Target: M67 family peptidase, from the FCB group

Target sequence: MRIIFSRLLWEDIRRHSAEGYPEEICGILIGEERGAERRVSRLVRAGNRMEENRRRRYLIEPLELARVERDADARGETLLGFYHSHPDHPPRPSETDLAWAWPFYSYVIQSVVKGEPKEGRCWRLREDGKGFREEEIVVE

Starting nanobody (VHH) binder, numbered sequentially along the chain: QVQLVESGGGLVQPGGRLRLSCAASGFTFSLAEMQWYRQSPGTERELVAAISVVGGATDYGDSVKGRFTISRDNAKTTVYLEMNSLKPEDTATYYCSAMYRGRMYWGRGTQVTVSS

Folding the sequences together gives this model.
């Protein structure tokens, strides 16, 4: 199971993450899925997520997600998942990320330390809902 | 085919209580986030309550927090909305919705009217 980015798209995620520091940013991964592989073809930037001001529930509001999904479907594309940044934290899902995660999606987390993008990792919600499992990132 | 069927709406006096139910079928209920929305004529739908897929985390619209409670029963494939201390401003059509595989599905709605 793996998710594939072009070098340009991967750099776009890292750039967006750095531009948003120290705030958490997010976006949507669009592409196609073939068997155990997900190939990202474009990104849709979304608004910043305020982690510490209020109880955070969503990376993307459900109504907005539904709208993006309809648009992707109309173009013959698939919504594959999301990316978001962790300012000054590891590229691992938080408890909030787990509590409000949706199944079937890839979750790319890009660590940004003191404004510099570091390691990024990809996660998927386990089918039993009891945590995430790691998905391999491939950059071509 | 996804179906969401709401029930439990009606006419109630201010300060009253109602319990809405939403029976769901046609999808794997335990893998869906369930929500209640409401809408009055001439307005946009607004989120009332949500209950997550994982762990049963809940969230509420500011105007109903502390008065309404969302819950789910995966064995009965049913989501509930307990509404207490109802106000005239809560008058609306209440819609059950499911977020499943990136799509929003909607019930037909049930009317709640809070009036003296």
């Amino acid at each position: 199971m793996r998710i594939i980015f072009s070098r340009l798209l991967w750099e776009d995620i890292r750039r967006h993450s750095a531009e948003g520091y120290p705030e958490e940013i997010c976006g949507i991964l669009i592409g196609e899925e073939r068997g155990a592989e997900r190939r990202v073809s474009r990104l849709v930037r979304a608004g910043n997520r305020m982690e510490e001001n209020r109880r955070r529930r969503y990376l993307i509001e459900p109504l907005e997600l539904a709208r993006v999904e309809r648009d992707a479907d109309a173009r013959g594309e698939t919504l594959l998942g999301f990316y978001h940044s962790h300012p000054d934290h590891p590229p691992r899902p938080s408890e909030t990320d787990l509590a409000w995660a949706w199944p079937f999606y890839s979750y790319v987390i890009q660590s940004v330390v003191k404004g510099e993008p570091k390691e990024g990792r990809c996660w998927r919600l386990r089918e039993d809902g009891k945590g995430f499992r790691e998905e391999e990132i491939v950059v071509e | 085919q996804v179906q969401l069927v709401e029930s439990g709406g009606g006419l109630v006096q201010p300060g009253g209580r109602l319990r809405l139910s939403c029976a769901a079928s046609g999808f794997t209920f335990s893998l869906a986030e369930m929500q209640w929305y409401r809408q009055s004529p001439g307005t946009e739908r607004e989120l009332v309550a949500a209950i997550s897929v994982v762990g049963g985390a809940t969230d509420y619209g500011d105007s109903v927090k502390g008065r309404f409670t969302i819950s789910r029963d995966n064995a009965k494939t049913t989501v509930y909305l307990e509404m207490n201390s109802l106000k005239p401003e809560d008058t609306a059509t209440y819609y059950c919705s499911a977020m499943y595989r990136g799509r929003m599905y909607w019930g037909r709605g049930t009317q709640v009217t809070v009036s003296s």

All structures and effects on binding described here were computed rather than measured.

## Design 1: L31M+S52F

In the starting binder, L31 in CDR1 only grazed target P103, F104 and E127, while S52 in CDR2 hydrogen-bonded to the backbone of target A99 and lay against W100. L31M+S52F was predicted to be deleterious, and the starting design remained the incumbent. The variant could not be placed reliably on the target, so its contacts offered no explanation.

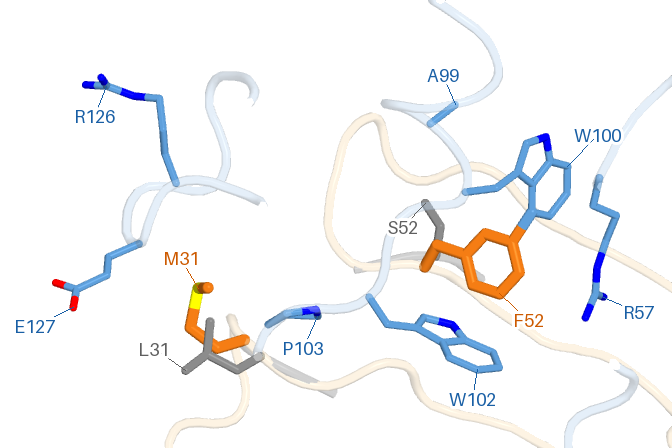
S52F and L31M, with old side chains in gray, new ones in orange, and target residues including A99, W100, P103 and E127 in blue. Here and below, any dashes link polar atoms that lie close in one sampled model; the text goes by what most predictions agree on, which may be fewer bonds.

## Design 2: E33V+R103K

Binder E33 in CDR1 hydrogen-bonded to target Y58 and W102 and also touched W100, and binder R103 in CDR3 formed a salt bridge with target D73. E33V+R103K was predicted to be severely damaging and was dropped. No dependable pose emerged. Valine cannot make the glutamate's hydrogen bonds and lysine has less reach than arginine, but neither mutation could be singled out.

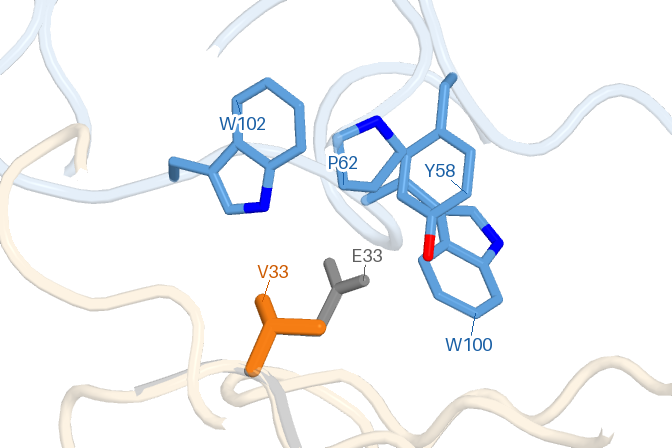
E33V laid onto the earlier design's pose, with target Y58, P62, W100 and W102.

## Design 3: E33V+S52F

E33V+S52F replaced two polar binder residues beside target W100: the glutamate bonded to target Y58 and W102, and the serine bonded to the A99 backbone. The combination was predicted to be beneficial and became the incumbent.

Binder V33 rested on target W102, and F52 settled against Y58, W100 and W102. Nearby, binder A57 gained a contact with target A99 and binder D59 a hydrogen bond to Y58, although other contacts lapsed, including the backbone hydrogen bond from binder G102 to target Y105. Each mutation had fared poorly with a different partner, which suggests that they depended on each other. A small, nonpolar residue at 33 may have let the phenyl ring join the target's aromatic cluster.

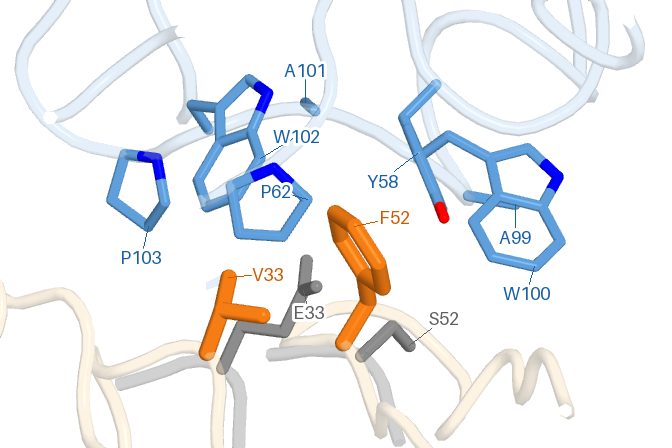
S52F and E33V among target Y58, A99, W100 and W102.

## Design 4: Q35M+F52I+R101G

Q35M+F52I+R101G altered all three binder loops, where Q35 had touched target P62, F52 the aromatic cluster, and R101 target F104. The predicted effect was strongly deleterious, leaving design 3 in place. With no trustworthy pose, the cause stayed open. Loss of the ring at 52 and a more flexible CDR3 were both plausible.

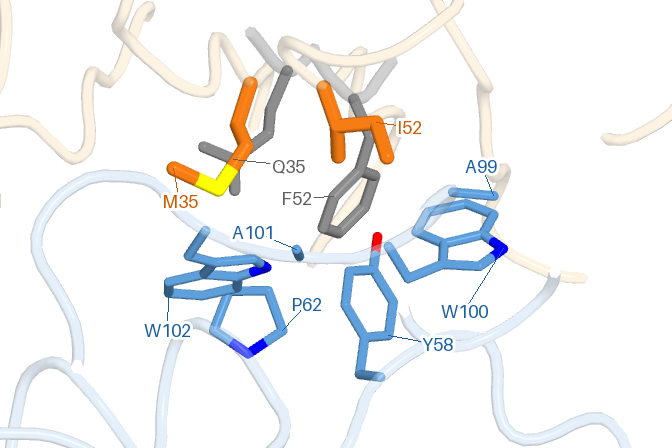
F52I and Q35M with target Y58, P62, W100 and W102.

## Design 5: F52L+R101Q

F52L+R101Q put leucine where the binder's phenyl ring had met target Y58, W100 and W102, and glutamine where its arginine had met F104. This pair was predicted to be highly damaging and was not kept. The binding mode was again unresolved. Hydrophobicity alone may not replace a flat ring at 52, though R101Q could also have contributed.

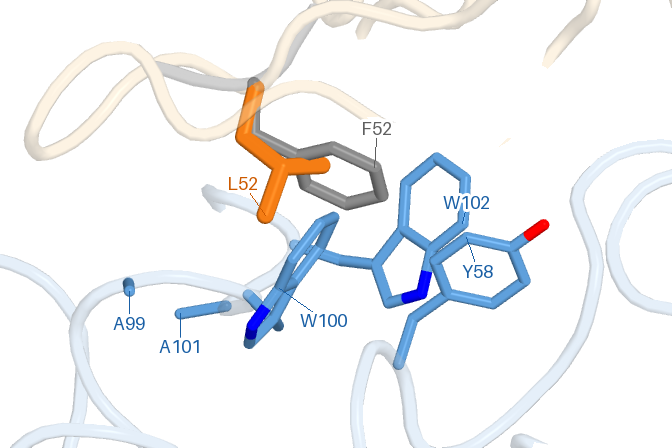
F52L superimposed on the earlier design's pose, beside target Y58, W100 and W102.

## Design 6: L31I+V54A+R101E

Before L31I+V54A+R101E, binder L31 contacted target F104 and E127, binder V54 in CDR2 sat against L98, L125 and G129, and binder R101 leaned on F104. Together the mutations were predicted to be deleterious, so design 3 stayed.

A54 reached only target L98, I31 and E101 made just glancing contacts, and binder D59 lost its salt bridge to target R57. Thinner packing at several sites probably added up to the loss.

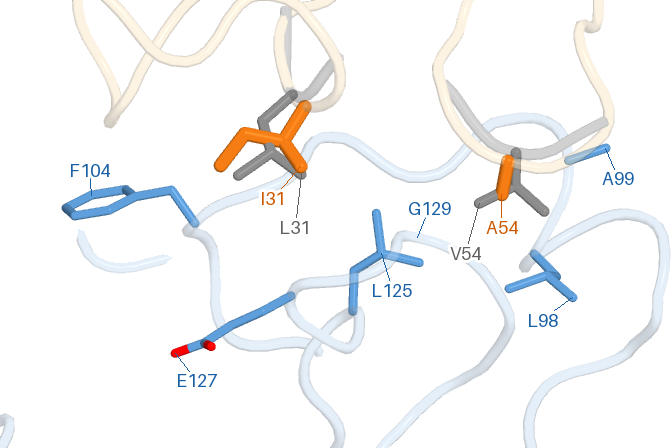
V54A and L31I with target L98, F104, L125 and E127.

## Design 7: V53W

Binder V53 in CDR2 lay against target P103. On its own, V53W was predicted to be severely deleterious, and the valine was retained. No convincing complex was obtained, but a likely reading is that the indole was too bulky for the space beside this target loop.

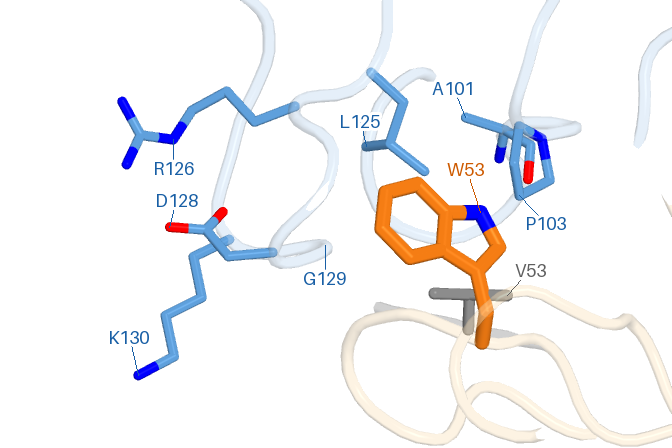
V53W laid onto the earlier design's pose, near target A101, P103, L125 and G129.

## Design 8: L31M+T58A+R101D

L31M+T58A+R101D changed two binder residues that touched target F104, with L31 also meeting E127, along with T58 in CDR2, which only brushed target W100. The set was predicted to be advantageous and was carried forward as the new incumbent.

M31 added target P103 to its contacts, D101 still lay against F104, and A58 remained peripheral. Binder framework residue L47 also picked up target P62. Flexible methionine may have followed the P103 and F104 surface more closely, but no mutation was isolated here, and L31M had also been part of the unfavorable design 1.

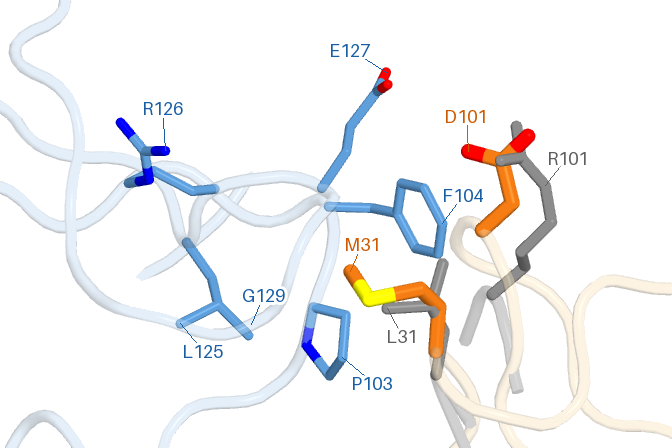
L31M and R101D with target P103, F104 and E127.

## Design 9: F52W+D101S

In the new incumbent, binder F52 contacted target W100, A101 and W102, and binder D101 contacted F104. F52W+D101S was predicted to be neutral, and design 8 kept its place.

W52 lay against target Y58, W100 and W102 and hydrogen-bonded to the W100 backbone, while S101 maintained the F104 contact. The site at 52 thus seemed to accept a larger aromatic ring, and a negative charge at 101 did not appear essential.

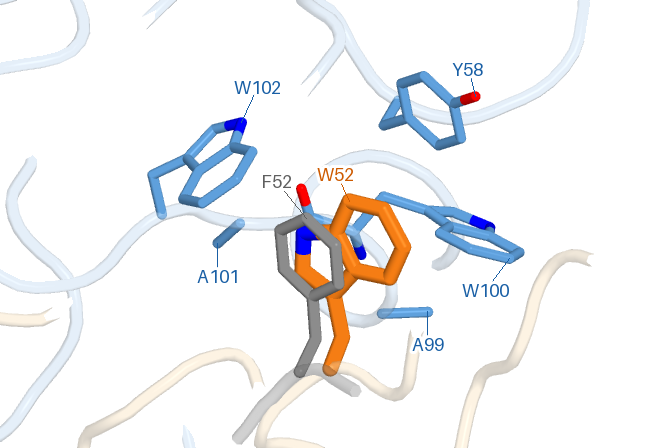
F52W beside target Y58, W100, A101 and W102.

## Design 10: M31I+F52M+Y100K

M31I+F52M+Y100K replaced the binder's methionine on target P103, F104 and E127, its phenylalanine on W100, A101 and W102, and its CDR3 tyrosine on F104. Predicted to be very damaging, the variant was set aside.

M52 still touched target W100 and W102, but I31 only skimmed the surface and K100 found no stable partner. Binder D101 also left target F104. The loss of packing around F104 was a likely cause, perhaps compounded by the missing ring at 52.

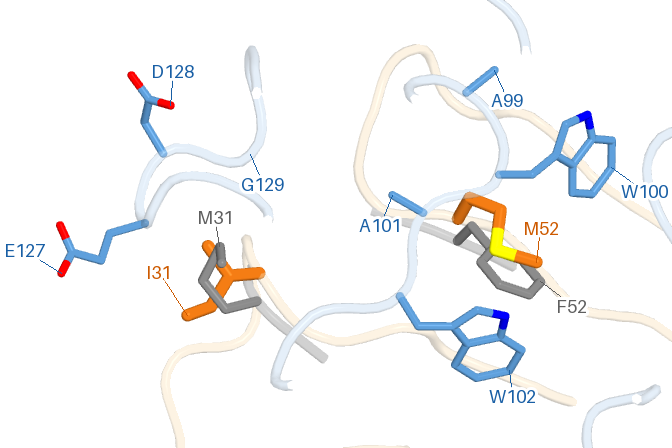
F52M and M31I with target W100, W102, E127 and G129.

## Design 11: M31L+Y100L

M31L+Y100L placed leucine at two binder positions that had touched target F104, the first also covering P103 and E127. The prediction was strongly deleterious, and the incumbent was unchanged.

L31 kept only target E127, and L100 made no lasting contact. With F52 intact this time, the result pointed to the F104 patch, where leucine probably lacked the reach and flat face of tyrosine.

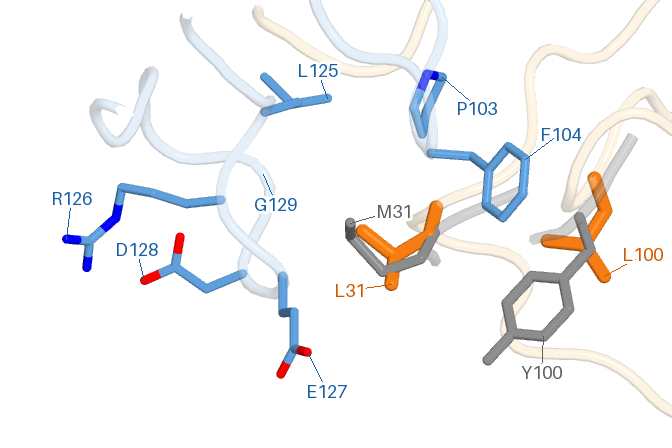
M31L and Y100L near target P103, F104 and E127.

## Design 12: M31K+D101M

M31K+D101M introduced a charge where binder M31 had spanned target P103, F104 and E127, and removed one where binder D101 had met F104. The two were predicted to be highly damaging, so design 8 stood.

K31 formed a salt bridge with target E127, and both new residues touched F104. However, position 31 lost target P103 and binder L47 lost P62. These modest shifts did not explain so large an effect, but a new salt bridge was evidently no guarantee of a better prediction.

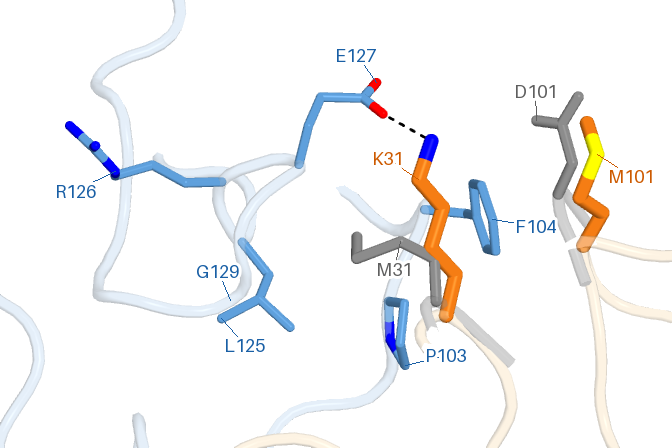
M31K and D101M with target P103, F104 and E127.

## Design 13: G102K

Binder G102 in CDR3 had only faint contact with target E69 and Y105. G102K was predicted to be beneficial, and this design took over as the incumbent.

The lysine formed a salt bridge with target E33, hydrogen-bonded to the backbone of target L79 and lay along Y105. It also came close to the positive charge of target R38, a cost that the new interactions apparently outweighed. As the only mutation, G102K could be credited with the gain, probably because it reached partners that glycine could not.

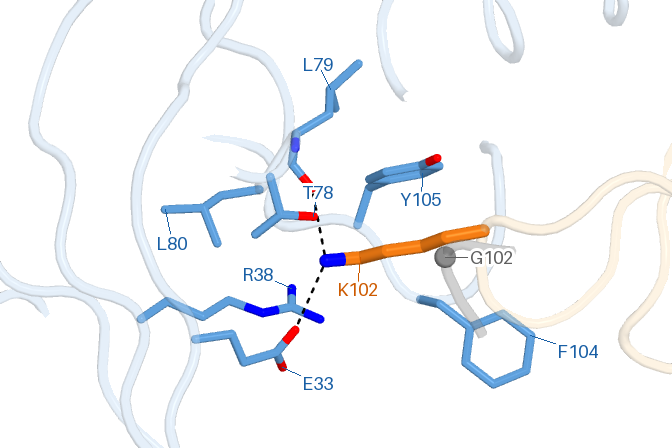
G102K with target E33, R38, L79 and Y105.

## Design 14: F52N+M104E

Binder F52 now touched target L59, W100 and W102, while binder M104 in CDR3 covered P62, L63 and A66 on a target helix. F52N+M104E was predicted to be severely damaging and went no further.

N52 hydrogen-bonded to the target A99 backbone but gave up the aromatic packing. E104 scarcely reached target A66 and R70, and binder W106 lost L63. Polar side chains seemed poor substitutes on these hydrophobic patches, although the share of each was unknown.

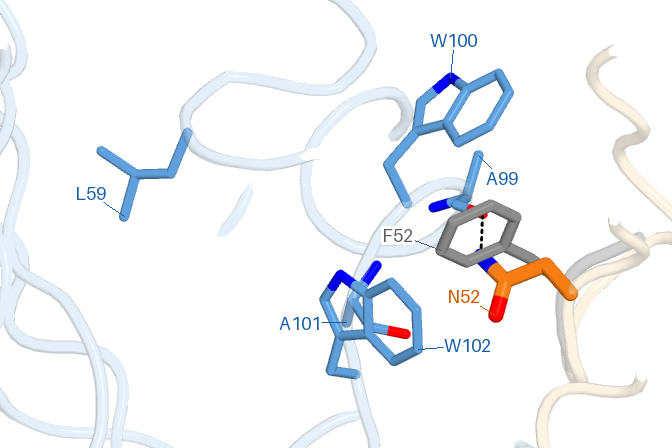
F52N with target L59, A99, W100 and W102.

## Design 15: D59S

Binder D59 in CDR2 rested against target W100. D59S was predicted to be tolerated, with no clear gain, and design 13 remained the incumbent. Serine preserved the W100 contact, and binder L47 regained target P62. The aspartate had no salt bridge in this incumbent, which may be why its charge was dispensable.

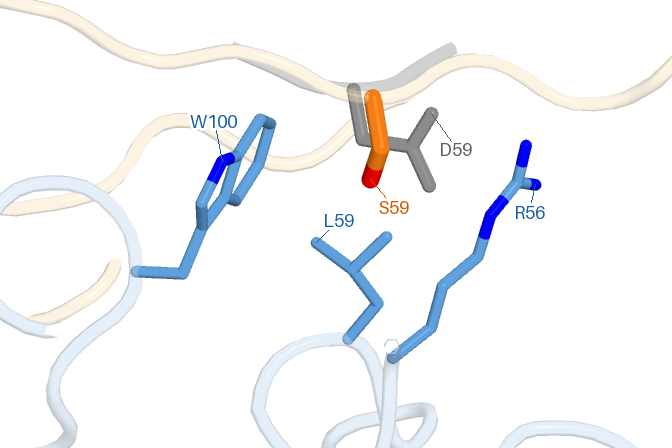
D59S near target R56, L59 and W100.

## Design 16: M31L+D59N

M31L+D59N changed the binder's methionine on target P103, F104 and E127 and its aspartate on W100. The predicted effect was neutral, and neither mutation was adopted.

L31 held target F104 and E127, and N59 touched target L59 and W100. Tolerance of leucine at 31 here suggested that Y100L had been the main liability in design 11, though the backgrounds differed.

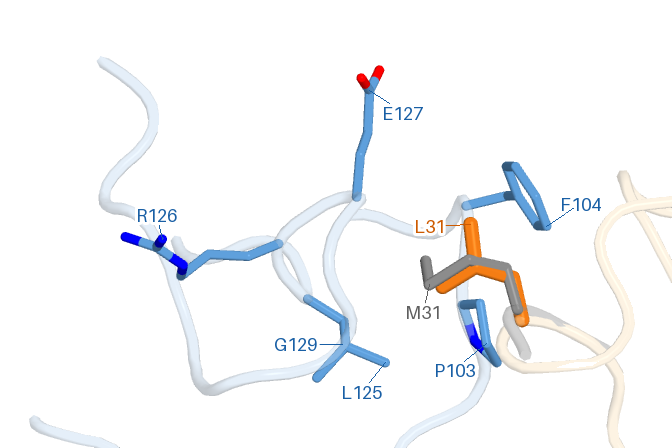
M31L beside target P103, F104 and E127.

## Final design

Design 13 was the best overall. Its mutations, L31M+E33V+S52F+T58A+R101D+G102K, were together predicted to be strongly advantageous over the start, and its interface was modelled with confidence.

Final sequence: QVQLVESGGGLVQPGGRLRLSCAASGFTFSMAVMQWYRQSPGTERELVAAIFVVGGAADYGDSVKGRFTISRDNAKTTVYLEMNSLKPEDTATYYCSAMYDKRMYWGRGTQVTVSS

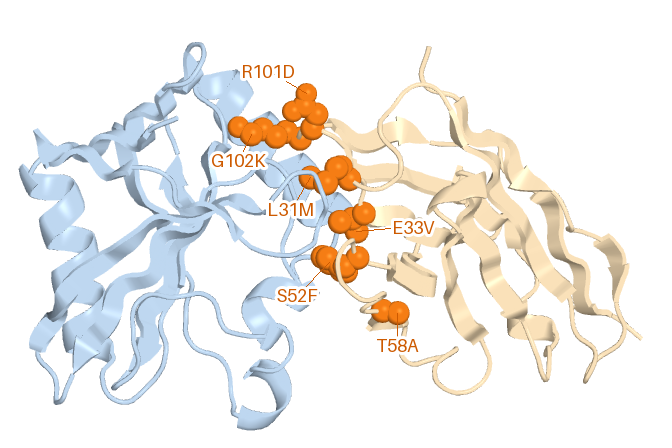
The whole final complex, with the target in pale blue, the binder in pale orange and side chains that differ from the start as orange spheres.

## What the target wants from a binder

The predictions favored an aromatic residue at binder position 52, either F or W, paired with V33 against target W100 and W102. They also favored Y100 on target F104, supported by M or L at 31, and a lysine at 102 reaching target E33, L79 and Y105. In the best model, binder V53 and V54 covered target L98, P103 and L125, while binder Q35, Y37, M99, M104 and W106 held the helix from P62 to A66, although most of these were never varied alone. Binder position 59 accepted S or N, and 101 appeared to suit small polar residues such as D or S.

The clearest thing to avoid was tryptophan at binder position 53. On the evidence of combined mutations, the predictions also disfavored nonaromatic residues at 52, loss of the ring at 100, isoleucine or lysine at 31, alanine at 54 and glutamate at 104. New polar contacts helped most clearly when they were added, as at 102, with the aromatic packing left intact.